Interviewer: A tyrosine on one of the target's helices lies against both of the binder's contact helices. The target is a response regulatory domain-containing protein from the Patescibacteria group, and the binder is an 84-residue minibinder.

Target: MSKKILIIEDETALLYALQSQLAVSGYQPLAADDGEKALKILEKEKPNAIILDIILPKMDGWAFLKKIKSGEKTKNIPVIIVSNLSDEASQARGIELGAKDYLVKTNYTISELVDKIKELTK

Starting binder: QSRRRRREARWLALLKLLEIVIRLGKERIAEKGTITEEDMEEIMEEAIEEYNERFGPAGFSDDELEEVYDLGYQIFLDELRRSQ

Modelled complex:
């Protein structure tokens, strides 16, 4: 059974690229381009990991992370933040709220970002 | 600081180029039912021209163009497999 990975990313080209690269690597990608869609997926699926952009339409990504980490069905799902928010306070906040790691998008090429996600989700 | 903003600008430029590549490739798949490496080369040339016209020249490096090519081609191969 392949690992399910929920990708929450509103930039369409990046979402396509992440889905495609993770699928080729043997993951089952689940995609949401906003927090509401992500929550609906989480009602029906138990992903093995969540890739979360903090900057989301319609929903505060910090509130989303808090919700995931407080929910009985979701609190143990590892969350990797992948975001352009690069200040030290944002990175520290993500870890304090229970994210497994915080990846600043612009520190990586898209291919390097995928490789890092694969490392963190093995 | 300025390095971080430059990296962000390059990242956004690459995503814009990739978005154009994806659109052009989907059009080719709709027209021909397939994508070849020759198609990919043509798509890349067309995407760079469209990018430059809309946003001004970005001066993409060979490494940046190779990354967009590889990402785009894999997206199209996945789409073709699903449509079988």
């Amino acid at each position: 059974m392949s690992k399910k990975i929920l990708i929450i990313e509103d930039e369409t080209a990046l979402l396509y690229a992440l889905q495609s690269q993770l699928a080729v690597s043997g993951y089952q990608p689940l995609a949401a381009d906003d927090g509401e869609k992500a929550l609906k997926i989480l009602e029906k699926e138990k992903p093995n990991a969540i890739i979360l952009d903090i900057i989301l339409p319609k929903m505060d990504g910090w509130a989303f992370l808090k919700k995931i980490k407080s929910g009985e069905k979701t609190k143990n799902i590892p969350v990797i933040i992948v975001s352009n928010l690069s200040d030290e306070a944002s990175q520290a906040r993500g870890i304090e709220l229970g994210a497994k790691d915080y990846l600043v998008k612009t520190n990586y090429t898209i291919s390097e970002l995928v490789d890092k996600i694969k490392e963190l989700t093995k | 600081q300025s390095r971080r903003r430059r990296r962000e600008a390059r990242w956004l430029a690459l995503l814009k180029l990739l978005e154009i590549v994806i659109r052009l490739g989907k059009e080719r798949i709709a027209e021909k039912g397939t994508i070849t490496e020759e198609d990919m080369e043509e798509i890349m040339e067309e995407a760079i021209e469209e990018y430059n016209e809309r946003f001004g020249p970005a001066g993409f490096s060979d490494d940046e163009l190779e990354e967009v090519y590889d990402l785009g081609y894999q997206i199209f191969l996945d789409e073709l497999r699903r449509s079988q």

How do they meet?

Designer: That tyrosine is Y16. The binder's first and third helices cover it, its neighbors and the target stretch from K105 to S111. Every structure and binding effect here is computed, not measured in a laboratory.

Interviewer: What are R7→Y and L71→Y likely to do to binding?

Designer: Likely diminish it greatly. Binder R7 in the first helix hydrogen-bonds to the target's T106 backbone, while L71 in the third rests against target Q21 and I110. A tyrosine may crowd that spot, but the variant has no reliable pose to check.

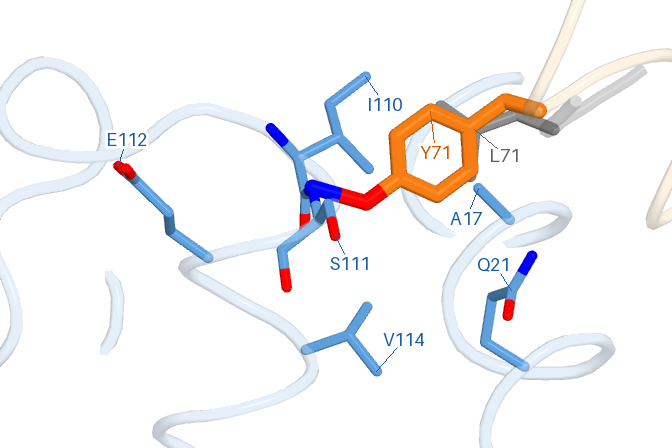
L71→Y near target Q21 and I110, with the old side chain gray, the new one orange and target residues blue. Only one of the repeated predictions is pictured each time, with dashes for its possible hydrogen bonds; the text follows the consensus of the predictions, so the two can differ.

Interviewer: Is the variant with L15→H, K26→V and E67→T worse at binding than the incumbent, still our starting design?

Designer: Yes, predicted to be far worse, with no trustworthy placement. Binder L15 normally touches target L14, and K26 touches target Y16. Binder E67 hydrogen-bonds to the backbone of target I110 and S111, at a helix's start, where exposed amides suit a carboxylate. Any of these losses could matter.

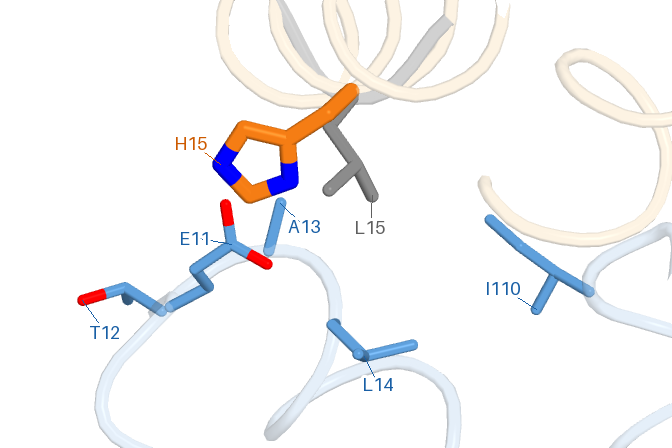
L15→H, laid onto the earlier pose, near target A13 and L14.

Interviewer: Would R4→I, R7→S and E19→H be worth keeping for binding?

Designer: No, predicted binding declines. The binder's arginines give up hydrogen bonds to target S86 and the T106 backbone, and all three replacements only graze the target. Binder K26 gains a bond to target Y16, but E67 loses its bond to target S111.

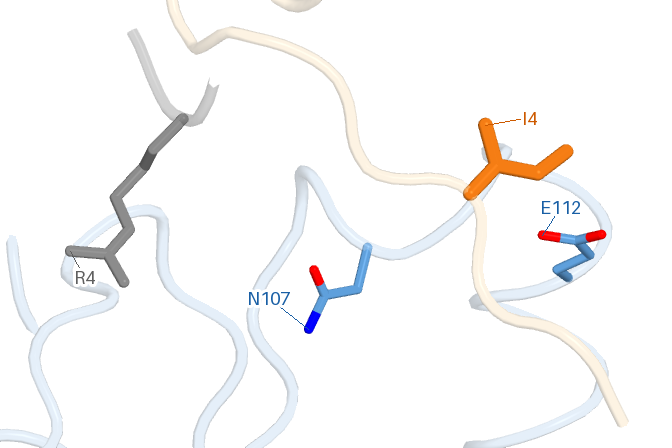
R4→I near target N107 and E112, with the old binder laid onto the new pose.

Interviewer: Do R4→N, E8→Q and I22→W do anything to binding at all?

Designer: Yes, they are predicted to weaken it severely. Binder R4 meets target S86, E8 meets target T106, and I22 nestles against target A13 and Y16. Tryptophan could be too bulky there, though the modelled pose is too uncertain to assign blame.

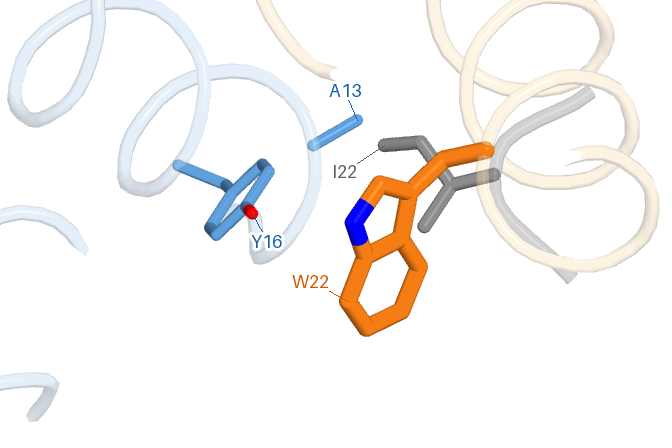
I22→W beside target A13 and Y16.

Interviewer: Is binding impaired by E19→R and Q74→N?

Designer: Not at all; it's predicted to be enhanced, and this variant becomes the incumbent. Binder E19 only brushes target A13, whereas arginine forms a salt bridge with target E11. In the third helix, the shorter N74 trades contacts with target S20 and V24 for a hydrogen bond to Q21. The charge pairing is a plausible cause, but neither mutation is tested alone.

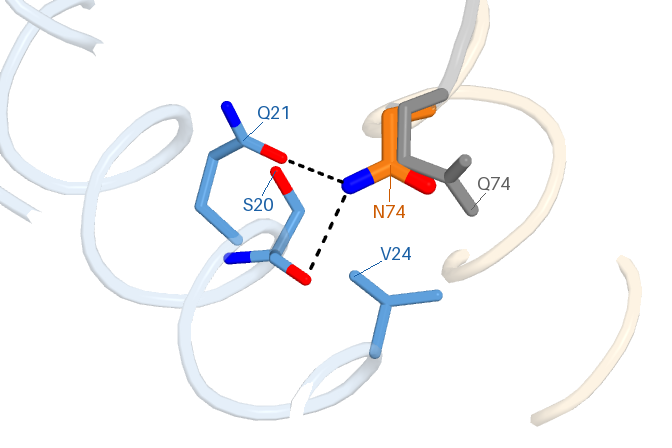
Q74→N among target S20, Q21 and V24.

Interviewer: True or false: E8→R and W11→F would cost the binder some binding.

Designer: True, the prediction is a loss. Binder position 8 touches target T106 either way. Binder W11 hydrogen-bonds to the backbone of target K105 and Y108. Phenylalanine still lies against K105 and T106 but has no ring nitrogen to donate a bond, and this variant seems to offer too little in exchange.

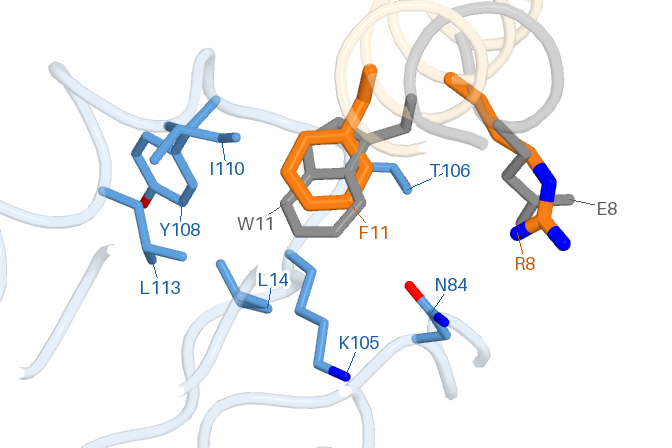
W11→F and E8→R near target K105, T106 and Y108.

Interviewer: What are R4→Y, L71→A and I75→V likely to do?

Designer: Likely diminish binding sharply. Binder Y4 loses the bond to target S86, A71 scarcely reaches target Q21 and I110, and V75 keeps target Y16 but lets go of A17. Binder W11's backbone bonds disappear too. I infer that the smaller side chains leave the interface underfilled.

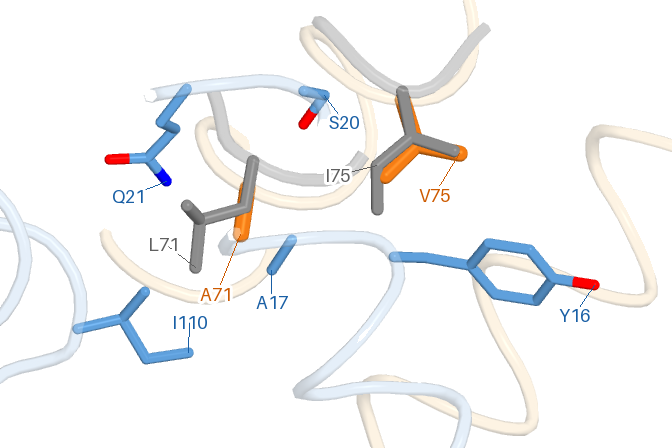
I75→V and L71→A facing target Y16, A17, Q21 and I110.

Interviewer: Is the variant with K26→V and L71→V worse than the incumbent?

Designer: Yes, the predictions put it behind. Binder V26 no longer reaches target Y16, and V71 meets target A17 instead of Q21 and I110. Valine is hydrophobic but short, and both positions appear to need reach.

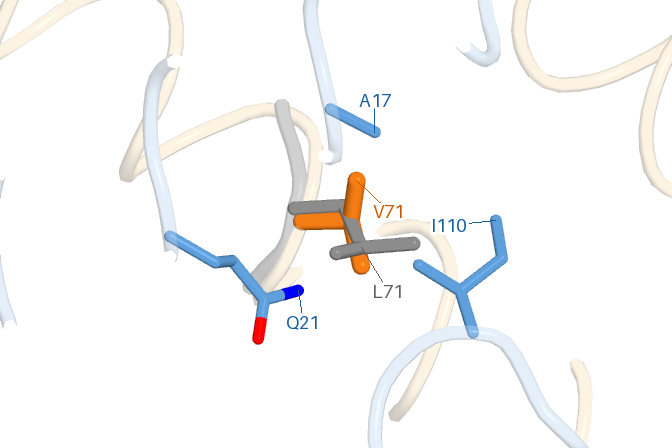
L71→V near target A17, Q21 and I110.

Interviewer: If R19→K and E67→K were adopted, would they be worth keeping?

Designer: No, computed binding declines steeply, and no dependable pose emerges. Lysine keeps the charge that binder R19 offers target E11, though with a different shape. At binder position 67, it cannot accept hydrogen bonds from the target's I110 and S111 backbone, which makes it my stronger suspect.

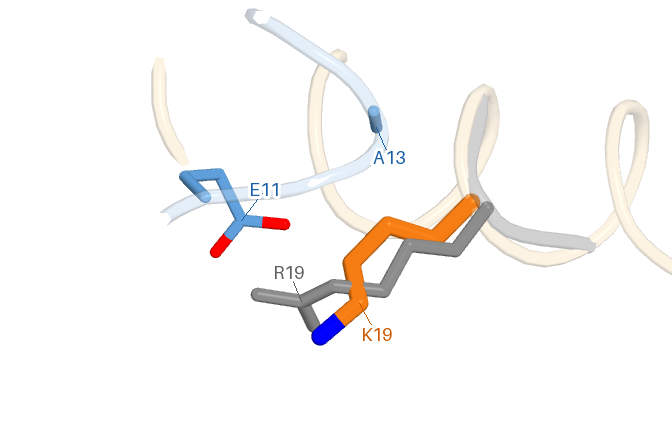
R19→K near target E11 and A13.

Interviewer: Do R5→E, E8→K and L14→T in the binder do anything to binding?

Designer: Yes, they are expected to strengthen it, giving a new incumbent. Binder positions 5 and 14 have no lasting target contact before or after, and K8 touches target T106 as glutamate does. Binder R7 newly leans on target N107 and bonds to its backbone. The first helix may settle differently, but the mutated residues' own contacts don't explain the gain.

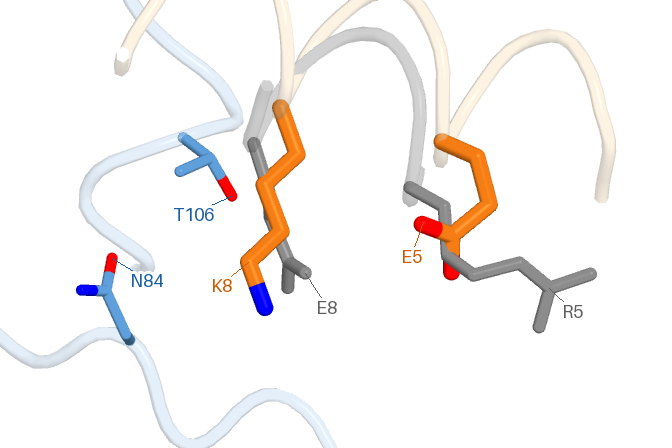
E8→K and R5→E, with target N84 and T106.

Interviewer: Is binding impaired by R19→V, N74→Q and I75→T?

Designer: Yes, heavily in the prediction, which finds no convincing pose. Binder V19 cannot form the salt bridge to target E11, and T75 brings a hydroxyl to a nonpolar contact with target Y16 and A17. Position 74 reverts from an asparagine that, in this incumbent, bonds to target S20. Their effects can't be separated.

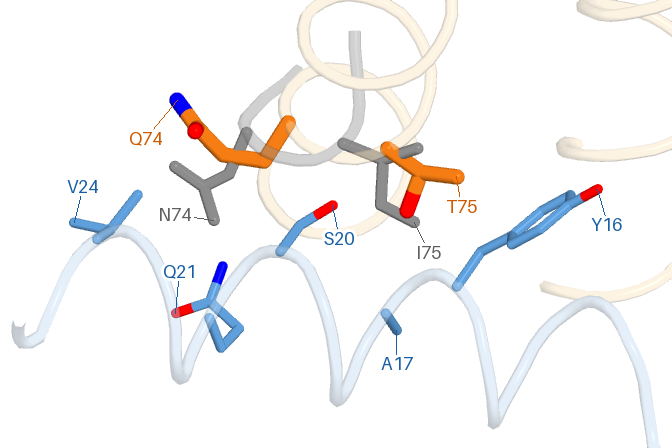
I75→T and N74→Q along target Y16, A17, S20 and Q21.

Interviewer: True or false: R7→T, W11→M and E67→S would cost binding.

Designer: True, and the predicted loss is large. Binder T7 and M11 still touch the target but drop the backbone bonds to its N107 and Y108. Binder S67 falls away from target I110 and S111 altogether. New contact between binder L15 and target A13 apparently can't compensate.

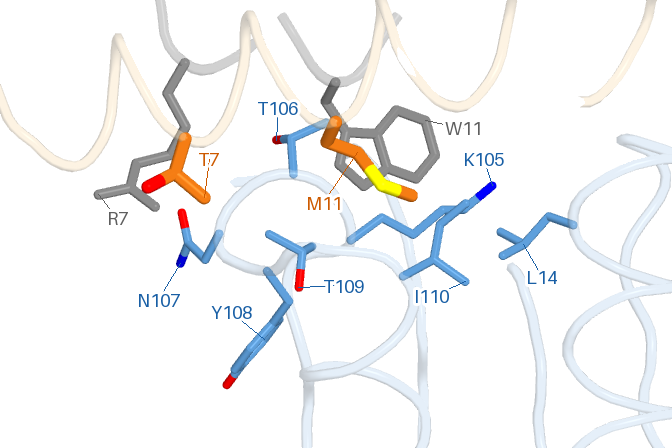
W11→M and R7→T against target residues K105 through I110.

Interviewer: What are W11→F, E64→H and D78→F likely to do?

Designer: Likely enhance binding, so all three join the incumbent. Binder D78 touches only target S20, while F78 spreads across Q19, S20, A23 and P29. Binder K26 gains a bond to target Y16, and H64 stays clear of the target. Binder F11 keeps target K105 and T106 but loses L14, I110 and the Y108 bond. Since W11→F also appears in a losing variant, I suspect F78's broad packing drives the gain, though nothing isolates it.

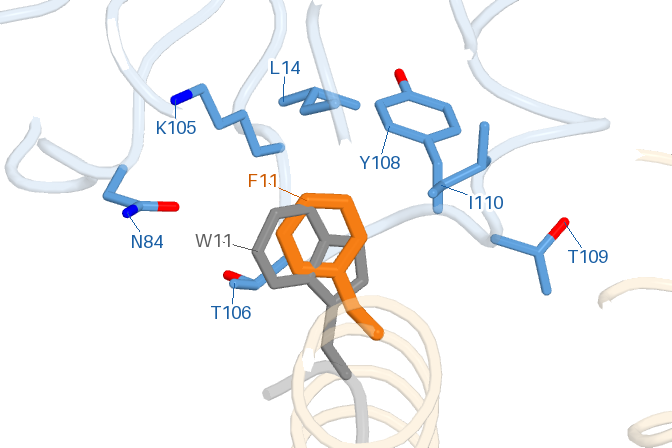
W11→F near target K105, T106 and Y108.

Interviewer: Is the variant with N52→E, E67→F and L80→D worse than the incumbent?

Designer: Yes, far worse as modelled. Binder F67 rests on target I110 and S111 but cannot make glutamate's backbone bond, and F78 slips off target P29. Binder positions 52 and 80 don't engage the target, although new charges there might disturb the fold.

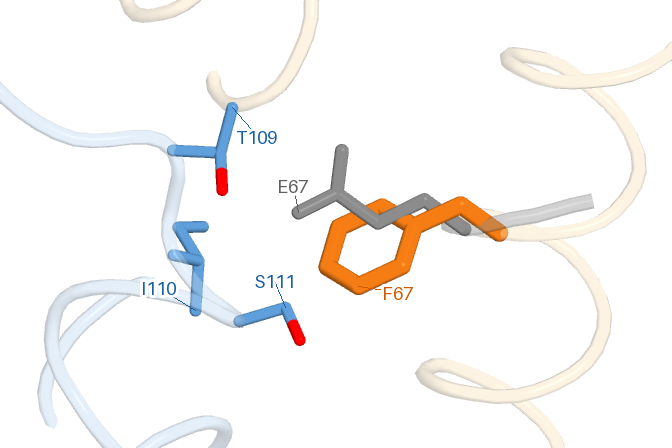
E67→F beside target T109, I110 and S111.

Interviewer: Would E45→A, F55→Y and E79→L be worth keeping?

Designer: Not especially; predicted binding barely changes, so the incumbent stays. Binder positions 45 and 55, in the second helix, remain away from the target. Binder L79 adds contact with target Y16, without any evident net benefit.

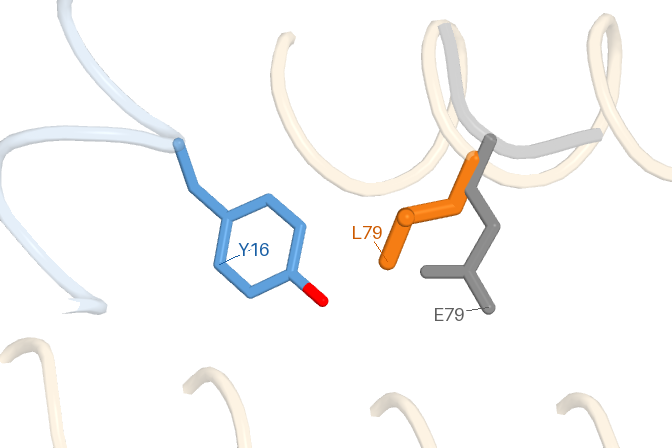
E79→L beside target Y16.

Interviewer: Do F11→I and T14→F do anything to binding at all?

Designer: Yes, they are predicted to weaken it greatly. Binder I11 leaves target K105 for N107 and Y108 while keeping T106, and F14 presses on target I110, which threonine only skims. Binder E67 loses its I110 bond and F78 loses target P29, suggesting that the whole binder shifts.

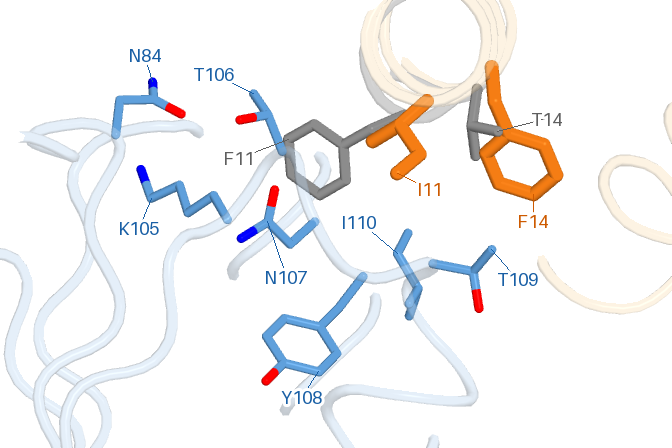
F11→I and T14→F near target K105, T106 and I110.

Interviewer: Which design comes out best overall?

Designer: The one carrying R5→E, E8→K, W11→F, L14→T, E19→R, E64→H, Q74→N and D78→F. It is predicted to bind far better than the start, with a confidently modelled interface.

Final binder: QSRRERRKARFLATLKLLRIVIRLGKERIAEKGTITEEDMEEIMEEAIEEYNERFGPAGFSDDHLEEVYDLGYNIFLFELRRSQ

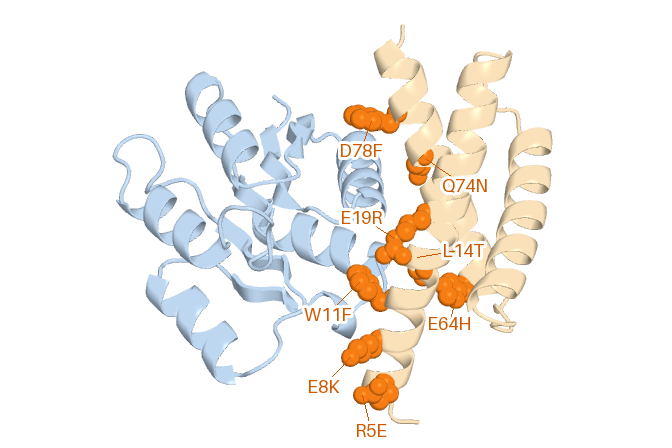
The whole final complex, target pale blue and binder pale orange, with side chains that differ from the start as orange spheres.

Interviewer: So what does this target want from a binder?

Designer: The predictions favor a nonpolar center: binder L15, L18, I22, L71 and I75 covering target A13, L14, Y16, A17 and I110. They favor aromatic rings on either side, at binder position 11 against target K105 and T106, and at 78 across the patch containing target A23 and P29.

Around that, they favor well-matched polar partners. Binder R19 pairs with target E11, R7 with target N107 and E112, K26 with target Y16, and N74 with target Q21. Binder E67 accepts a backbone bond from target I110, and every variant replacing it fares far worse.

They disfavor replacing L71, shrinking I75, shortening R7 or K26, and putting a nonaromatic residue at 11. Because every variant combines mutations, each single-position preference remains an inference.